# Side-chain replacements in a minibinder against flagellar protein FliT

A lone tryptophan marks one end of a largely helical site on the target, flagellar protein FliT from Gammaproteobacteria. The binder is a helical miniprotein of 68 residues. All structures and outcomes here are computed, and none has been confirmed by experiment.

Target sequence: MNKIENIATELSERQQSLQALMSLTVHIRELAESNDWVAALEEQRRRRIMMDDFFAMPCTPMESGNVASVIEGILAIDQEVSDMLYRQRGTMRQEANQSRKNIRNVDRYLSNSPA

Starting binder: SDEEDEEDRDLLFAVLDLALAVAKSPDRALRARLAARVEQVIREMEVSPEDREWGLRTLARIRRAYEQ

Predicted complex (target, then binder):
């Protein structure tokens, strides 16, 4: 494989990696929308590994604009996911407070009889 | 709660990981553009004031490490 073919192959692989990063980010948003926060956070950890791998090789000047646009899109989605968690925590905080009160009262009355 | 704090920290780490990855780029305009966007996101995130301040300090450290 000559130098020109190697360069074209490497650029195609980097473009595929950028698309994979965006696709994973969209998937994280879908998991958050479905309230599957364990999976969403696990996928964020996987994305971190993919980011580290992508940026282990410096961006060429030819790809920098596209990389910037993709990363800005990822940041916008990450902000959406943060907003979803904030709204979800408001609901979960109310439900958890009610459940803790109920469990505390039941535990006190049932201390002699484990279920 | 520890679980809520850990989730807030994970989201903040996700944004800071992007800033760190971009900070490695030799393109100064790219670094500045994306660092400004990351700062905006950290300021707008629904996190405790302590986590926000830590995030902003960490971003500043990343920028300092990779800028001349």
């Amino acid at each position: 494989m000559n130098k020109i073919e190697n360069i074209a192959t490497e650029l195609s692989e980097r473009q595929q990696s950028l698309q994979a990063l965006m696709s994973l980010t969209v998937h994280i948003r879908e998991l958050a929308e479905s309230n599957d926060w364990v999976a969403a956070l696990e996928e964020q950890r996987r994305r971190r590994i993919m980011m580290d791998d992508f940026f282990a090789m410096p961006c060429t000047p030819m790809e920098s604009g596209n990389v910037a646009s993709v990363i800005e899109g990822i940041l916008a989605i990450d902000q959406e996911v943060s907003d979803m968690l904030y709204r979800q925590r408001g609901t979960m905080r109310q439900e958890a407070n009610q459940s803790r009160k109920n469990i505390r009262n039941v535990d006190r009355y049932l201390s002699n009889s484990p279920a | 709660s520890d679980e809520e704090d850990e989730e807030d920290r994970d989201l903040l780490f996700a944004v800071l990981d992007l800033a760190l990855a971009v900070a490695k780029s030799p393109d100064r305009a790219l670094r500045a553009r994306l660092a400004a966007r990351v700062e905006q996101v950290i300021r707008e995130m629904e996190v405790s004031p302590e986590d926000r301040e830590w995030g902003l300090r960490t971003l500043a450290r990343i920028r300092r490490a990779y800028e001349q």

Each round applies one or two replacements to the baseline, meaning the best design so far. Replacements are always in the binder, which initially meets the target through its first two helices and the loops that follow them.

## 1. D8E and L34K

In the starting binder, D8 on helix 1 forms a salt bridge with target R89, and L34 on helix 2 rests against target A68, I71 and E72. It seems that D8E and L34K, placed together in the baseline, are unfavorable to predicted binding. The variant has no reliable pose and is dropped. A charge in a partly nonpolar patch is a plausible cause, although this round cannot separate the two replacements.

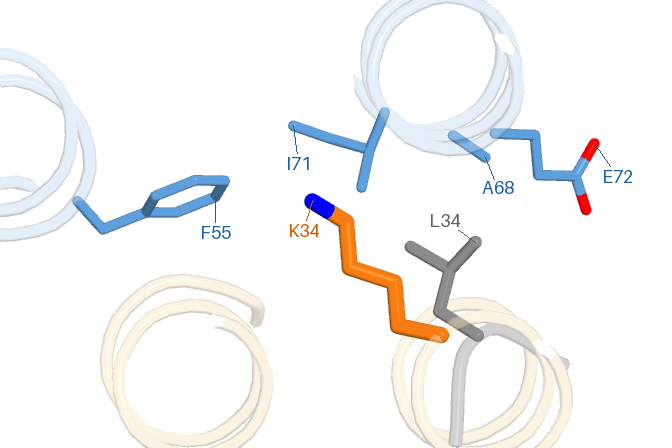
L34K, laid onto the earlier pose, with the old side chain gray, the new one orange and target F55, A68, I71 and E72 blue. Each close-up shows one of several predicted models, with close polar atoms joined by dashes; the text follows the consensus of the predictions, so the two can differ.

## 2. L11S and M45N

Binder L11, on helix 1, lies against target V81, S82 and L85, while binder loop residue M45 only grazes S82. With L11S and M45N in place, the binder is predicted to underperform the baseline, which stays. Its position on the target is uncertain. Both replacements trade a hydrophobic side chain for a shorter polar one, so lost nonpolar packing is a likely reason.

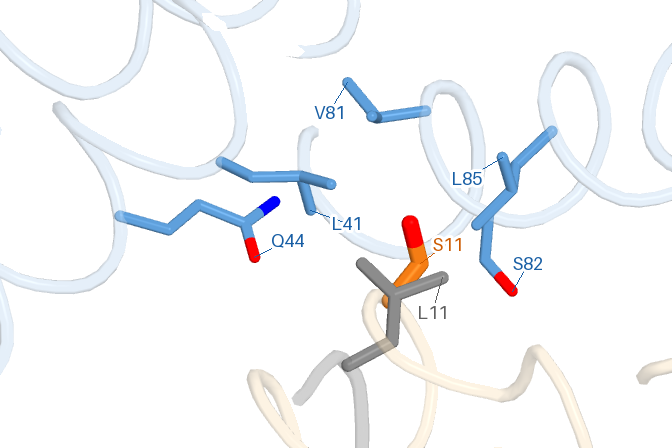
L11S beside target V81, S82 and L85.

## 3. D8E

D8E now comes alone, lengthening by one methylene the acid that pairs with target R89. In comparison to the baseline, this binder shows essentially no change in predicted affinity and is not kept. E8 preserves the salt bridge, which probably explains the tolerance. This points to L34K as the likely source of the loss in round 1.

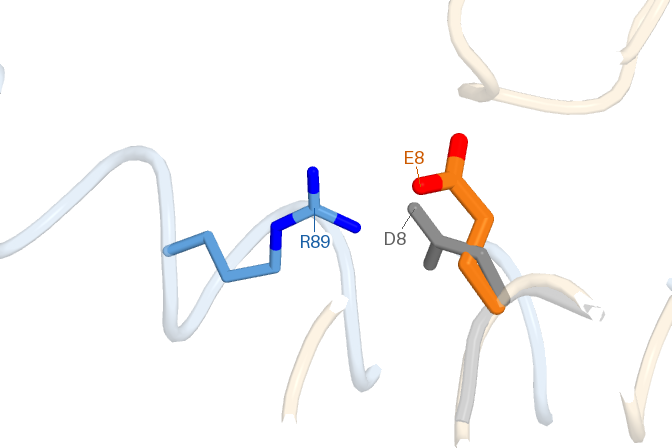
D8E and target R89, with the old binder laid onto the new pose.

## 4. E4D

Binder E4, early in helix 1, has no consistent partner on the target. Introducing E4D leaves computed affinity about the same, and the baseline stands. D4 just brushes target R89, apparently too lightly to matter.

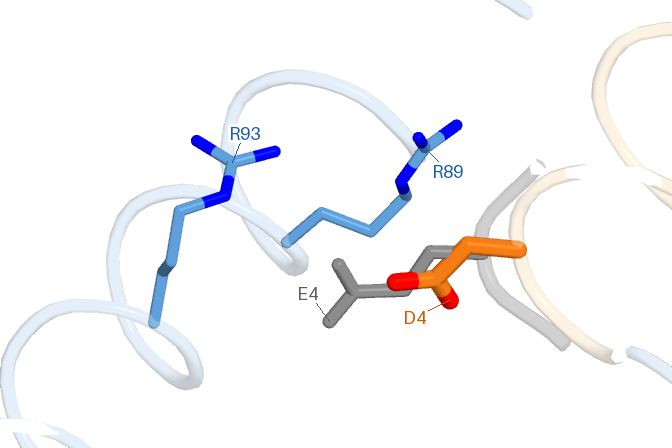
E4D near target R89 and R93.

## 5. E46D

Binder E46 lies in the loop after helix 2 and leans on target Y86. In the baseline, E46D seems inconsequential for modelled binding, so E46 stays. The shorter acid still reaches Y86, suggesting that either length serves this contact.

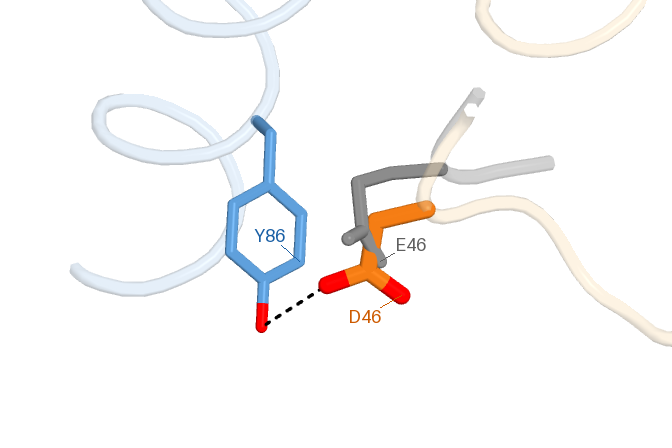
E46D next to target Y86.

## 6. A14R

Binder A14, midway along helix 1, makes faint contact with target Q44, R47 and D78. With A14R in place, the binder is expected to bind less well than the baseline, and alanine is retained. No dependable pose emerges. Arginine is probably too bulky where the helix runs close to the target, and R47 may repel it despite the nearby acid D78.

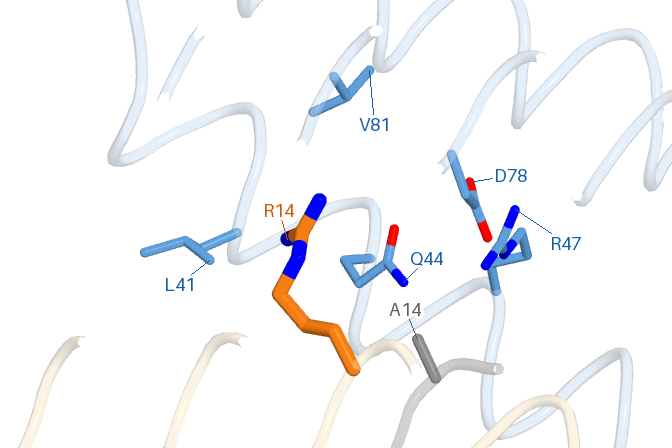
A14R among target Q44, R47 and D78.

## 7. D10E and L18V

On binder helix 1, D10 forms a salt bridge with target R45, and L18 sits against target M51, I74 and L75. Compared with the baseline, the binder carrying D10E and L18V shows a large gain in predicted affinity and becomes the new baseline.

The binder shifts on the target. Its E10 gives up the salt bridge and lightly contacts target L41 and Q44, while its V18 keeps M51 and L75. Binder A14 also gains a backbone hydrogen bond to target R47. The smaller valine or the release from R45 may let the helix settle more favorably, but neither replacement can be credited alone.

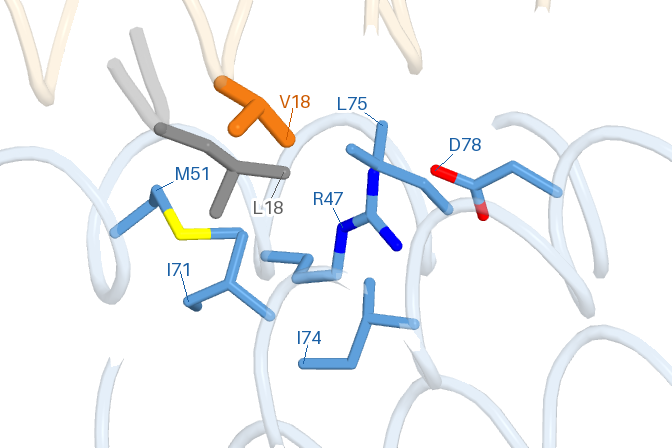
L18V with target R47, M51, I74 and L75.

## 8. D17I

Binder D17, on helix 1, lies along target R48 and forms a salt bridge with it. Introducing D17I sharply decreases predicted affinity, and the replacement is rejected. Isoleucine still touches R48 but cannot pair with its charge, which suggests that nonpolar contact is a poor substitute for an acid beside this arginine-rich stretch.

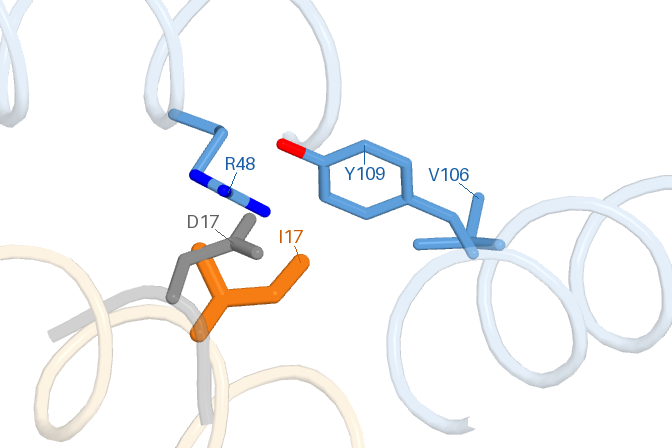
D17I with target R48, V106 and Y109.

## 9. R33Q and E50K

Binder R33, on helix 2, contacts target A68 and forms a salt bridge with target E72, whereas binder E50, on helix 3, has no lasting contact. Together, R33Q and E50K seem unfavorable to modelled binding, and neither is kept. The pose moves, Q33 makes a hydrogen bond to E72, and K50 remains unengaged. The lost charge pair is the likelier cause, although an indirect effect of the charge reversal at position 50 is possible.

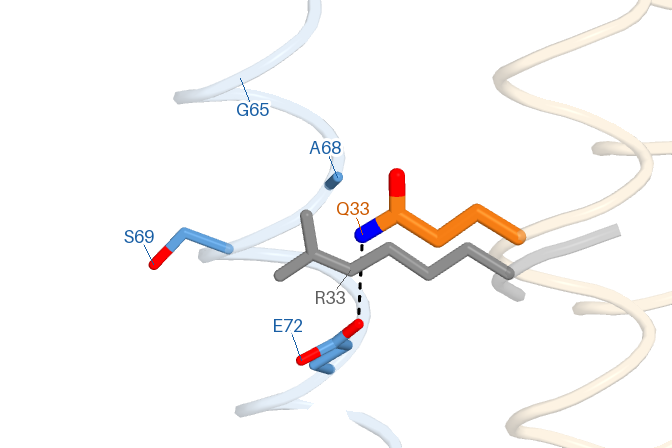
R33Q beside target A68 and E72.

## 10. D5M

Binder D5, near the start of helix 1, makes no stable contact with the target. With D5M in place, the binder appears to match the baseline in predicted binding, and D5 stays. Methionine finds no partner either. The pose shifts, with binder M45 settling against target S82 and binder K24 losing a salt bridge to target D52, changes that may offset each other.

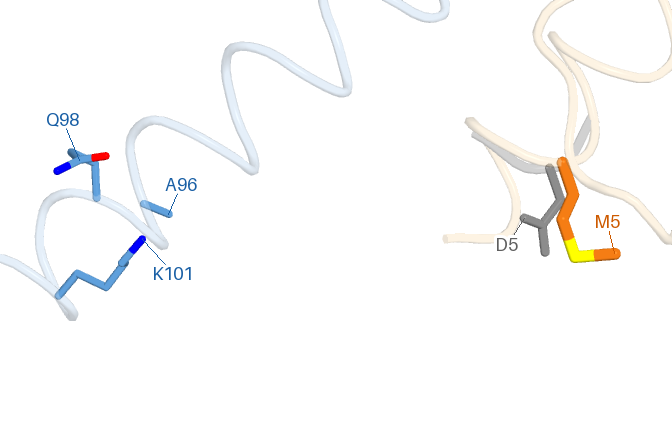
D5M with target A96, Q98 and K101.

## 11. L34R and E44Q

On binder helix 2, L34 nestles among target A68, I71 and E72, and E44 now only skims target Q79. Relative to the baseline, the binder carrying L34R and E44Q shows a large loss of computed affinity and is discarded. It cannot be placed with confidence. E44Q may contribute, but the parallel with L34K suggests that this patch disfavors a long cationic side chain, even with E72 nearby.

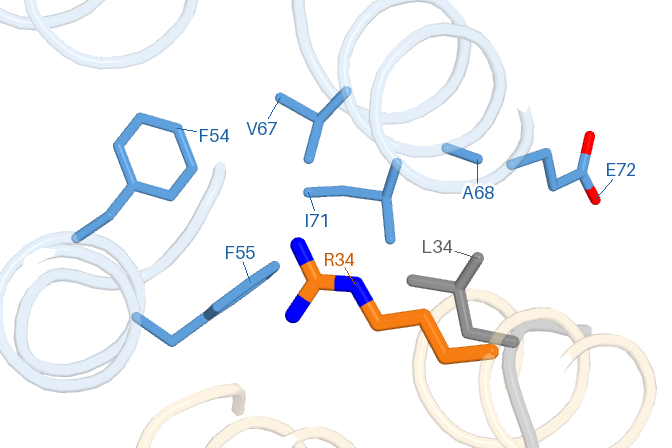
L34R, laid onto the earlier pose, among target F55, A68, I71 and E72.

## 12. E4D

In the present baseline, binder E4 rests on target R89 and makes a backbone hydrogen bond to it, giving E4D a new setting. Introducing it leaves predicted affinity essentially unchanged, and E4 is retained. D4 stays against R89 and exchanges the hydrogen bond for a salt bridge, apparently an even trade.

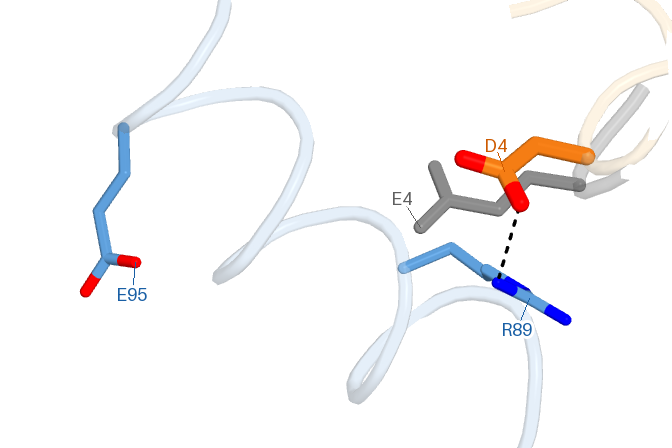
E4D with target R89 and E95.

## 13. D8E

Binder D8 still forms its salt bridge with target R89, now in a design containing E10 and V18. It seems that D8E, when placed in this baseline, is favorable to predicted binding, and it is carried forward.

E8 loses the salt bridge and only brushes target L85. Elsewhere, binder V15 gains contact with target D78, and binder M45 with target S82. The benefit may therefore come from a better overall fit. Since D8E is neutral in round 3, its effect appears to depend on the round 7 replacements.

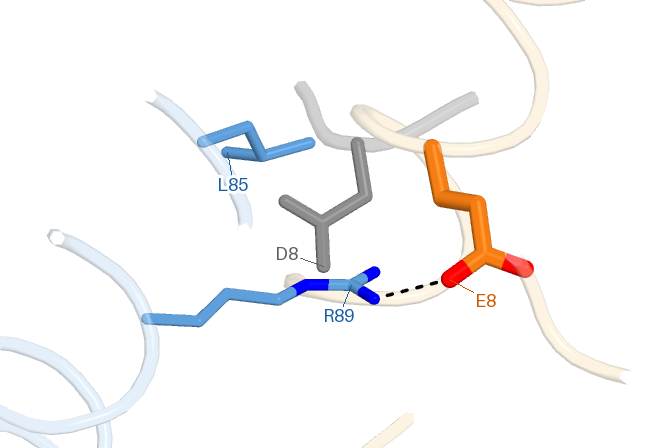
D8E near target L85 and R89.

## 14. S1E and V41H

Binder S1, at the chain's start, has no regular target contact, while V41 on helix 2 presses against target L75. With S1E and V41H in place, the binder is predicted to fall far short of the baseline, and both are dropped.

E1 remains free, and H41 meets target D78 and Q79 instead of L75. Binder V18 gains target M51, but binder L11 loses target W37 and V81, and binder A14 loses target Q44. The larger, more polar histidine probably unsettles the packing of helix 1, though it is not tested alone.

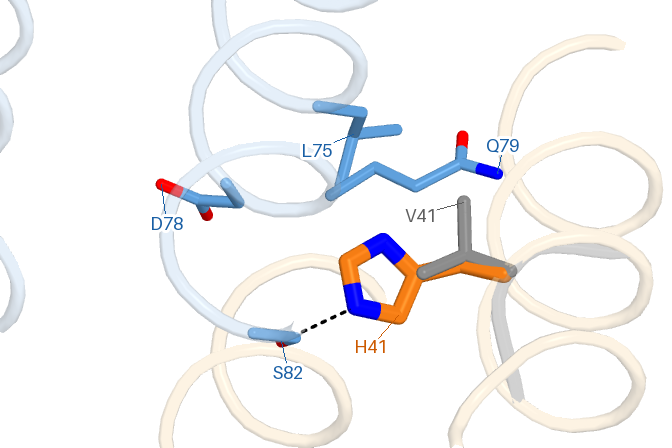
V41H with target L75, D78 and Q79, the old binder laid onto the new pose.

## 15. R37V

Binder R37, on helix 2, stretches over target E72 and L75 and forms a salt bridge with E72. Against the baseline, the binder carrying R37V shows a loss of predicted affinity, so arginine stays. Valine touches both residues but cannot make the bridge, the likely reason for the loss. Other contacts also rearrange: binder R9 gains target I103, for example, while binder L11 loses target W37 and binder V15 loses target D78.

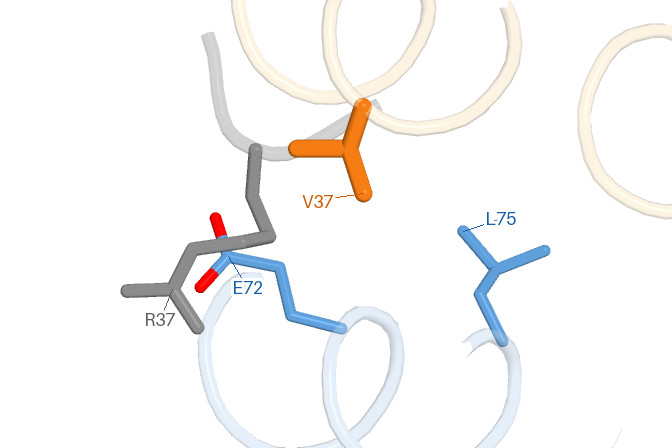
R37V beside target E72 and L75.

## 16. P26Y

Binder P26, in the loop between helices 1 and 2, sits against target P58. Introducing P26Y decreases modelled affinity, and proline is kept. Tyrosine still meets P58, and binder E8 and V41 gain contacts, but binder E7, V15 and A21 lose target L85, D78 and F55, respectively. The compact, rigid proline may hold the loop in a shape that seats helix 1.

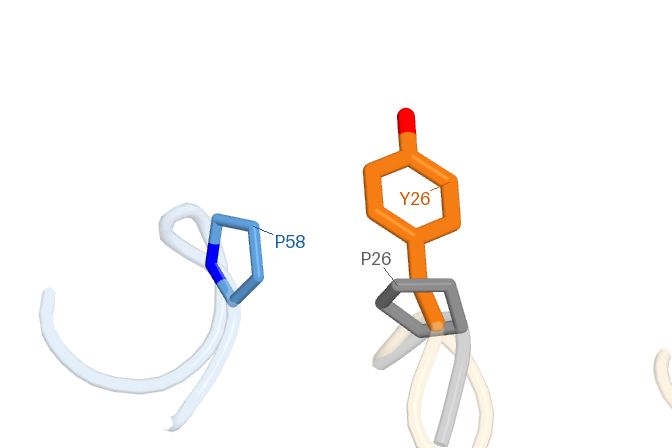
P26Y and target P58, with the old binder laid onto the new pose.

## The resulting design and what the target favors

The best design overall is the round 13 variant, which carries D8E, D10E and L18V. It ranks far above the start in predicted binding, and its interface is modelled with confidence.

Final binder: SDEEDEEERELLFAVLDVALAVAKSPDRALRARLAARVEQVIREMEVSPEDREWGLRTLARIRRAYEQ

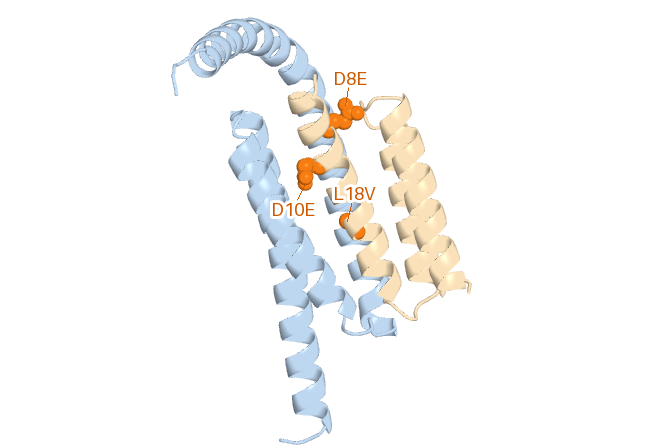
The final complex, with the target pale blue, the binder pale orange and side chains that differ from the start as orange spheres.

The predictions favor a nonpolar face spanning two binder helices. On helix 1, L11 covers target W37, V81 and L85, V18 meets target L75, and A21 and V22 meet target F55. A small residue suits position 14, where the binder makes a backbone hydrogen bond to target R47. On helix 2, L34 lies against target A68 and I71, and V38 and V41 against L75. Proline is preferred to tyrosine at position 26, opposite target P58.

Around this face, the predictions favor complementary charges: an acid at binder position 17 beside target R48, and arginine at 37, and probably 33, for target E72. Binder E10 and V18 are favored as a pair, and E8 in their presence, even though salt bridges are given up. Either acid is tolerated at binder positions 4 and 46, and position 5 accepts methionine.

The predictions argue against arginine at binder position 14 and against branched nonpolar residues in place of the charges at 17 and 37. On the less direct evidence of paired replacements, they also disfavor a positive charge at 34, histidine at 41, and short polar side chains at 11 and 45.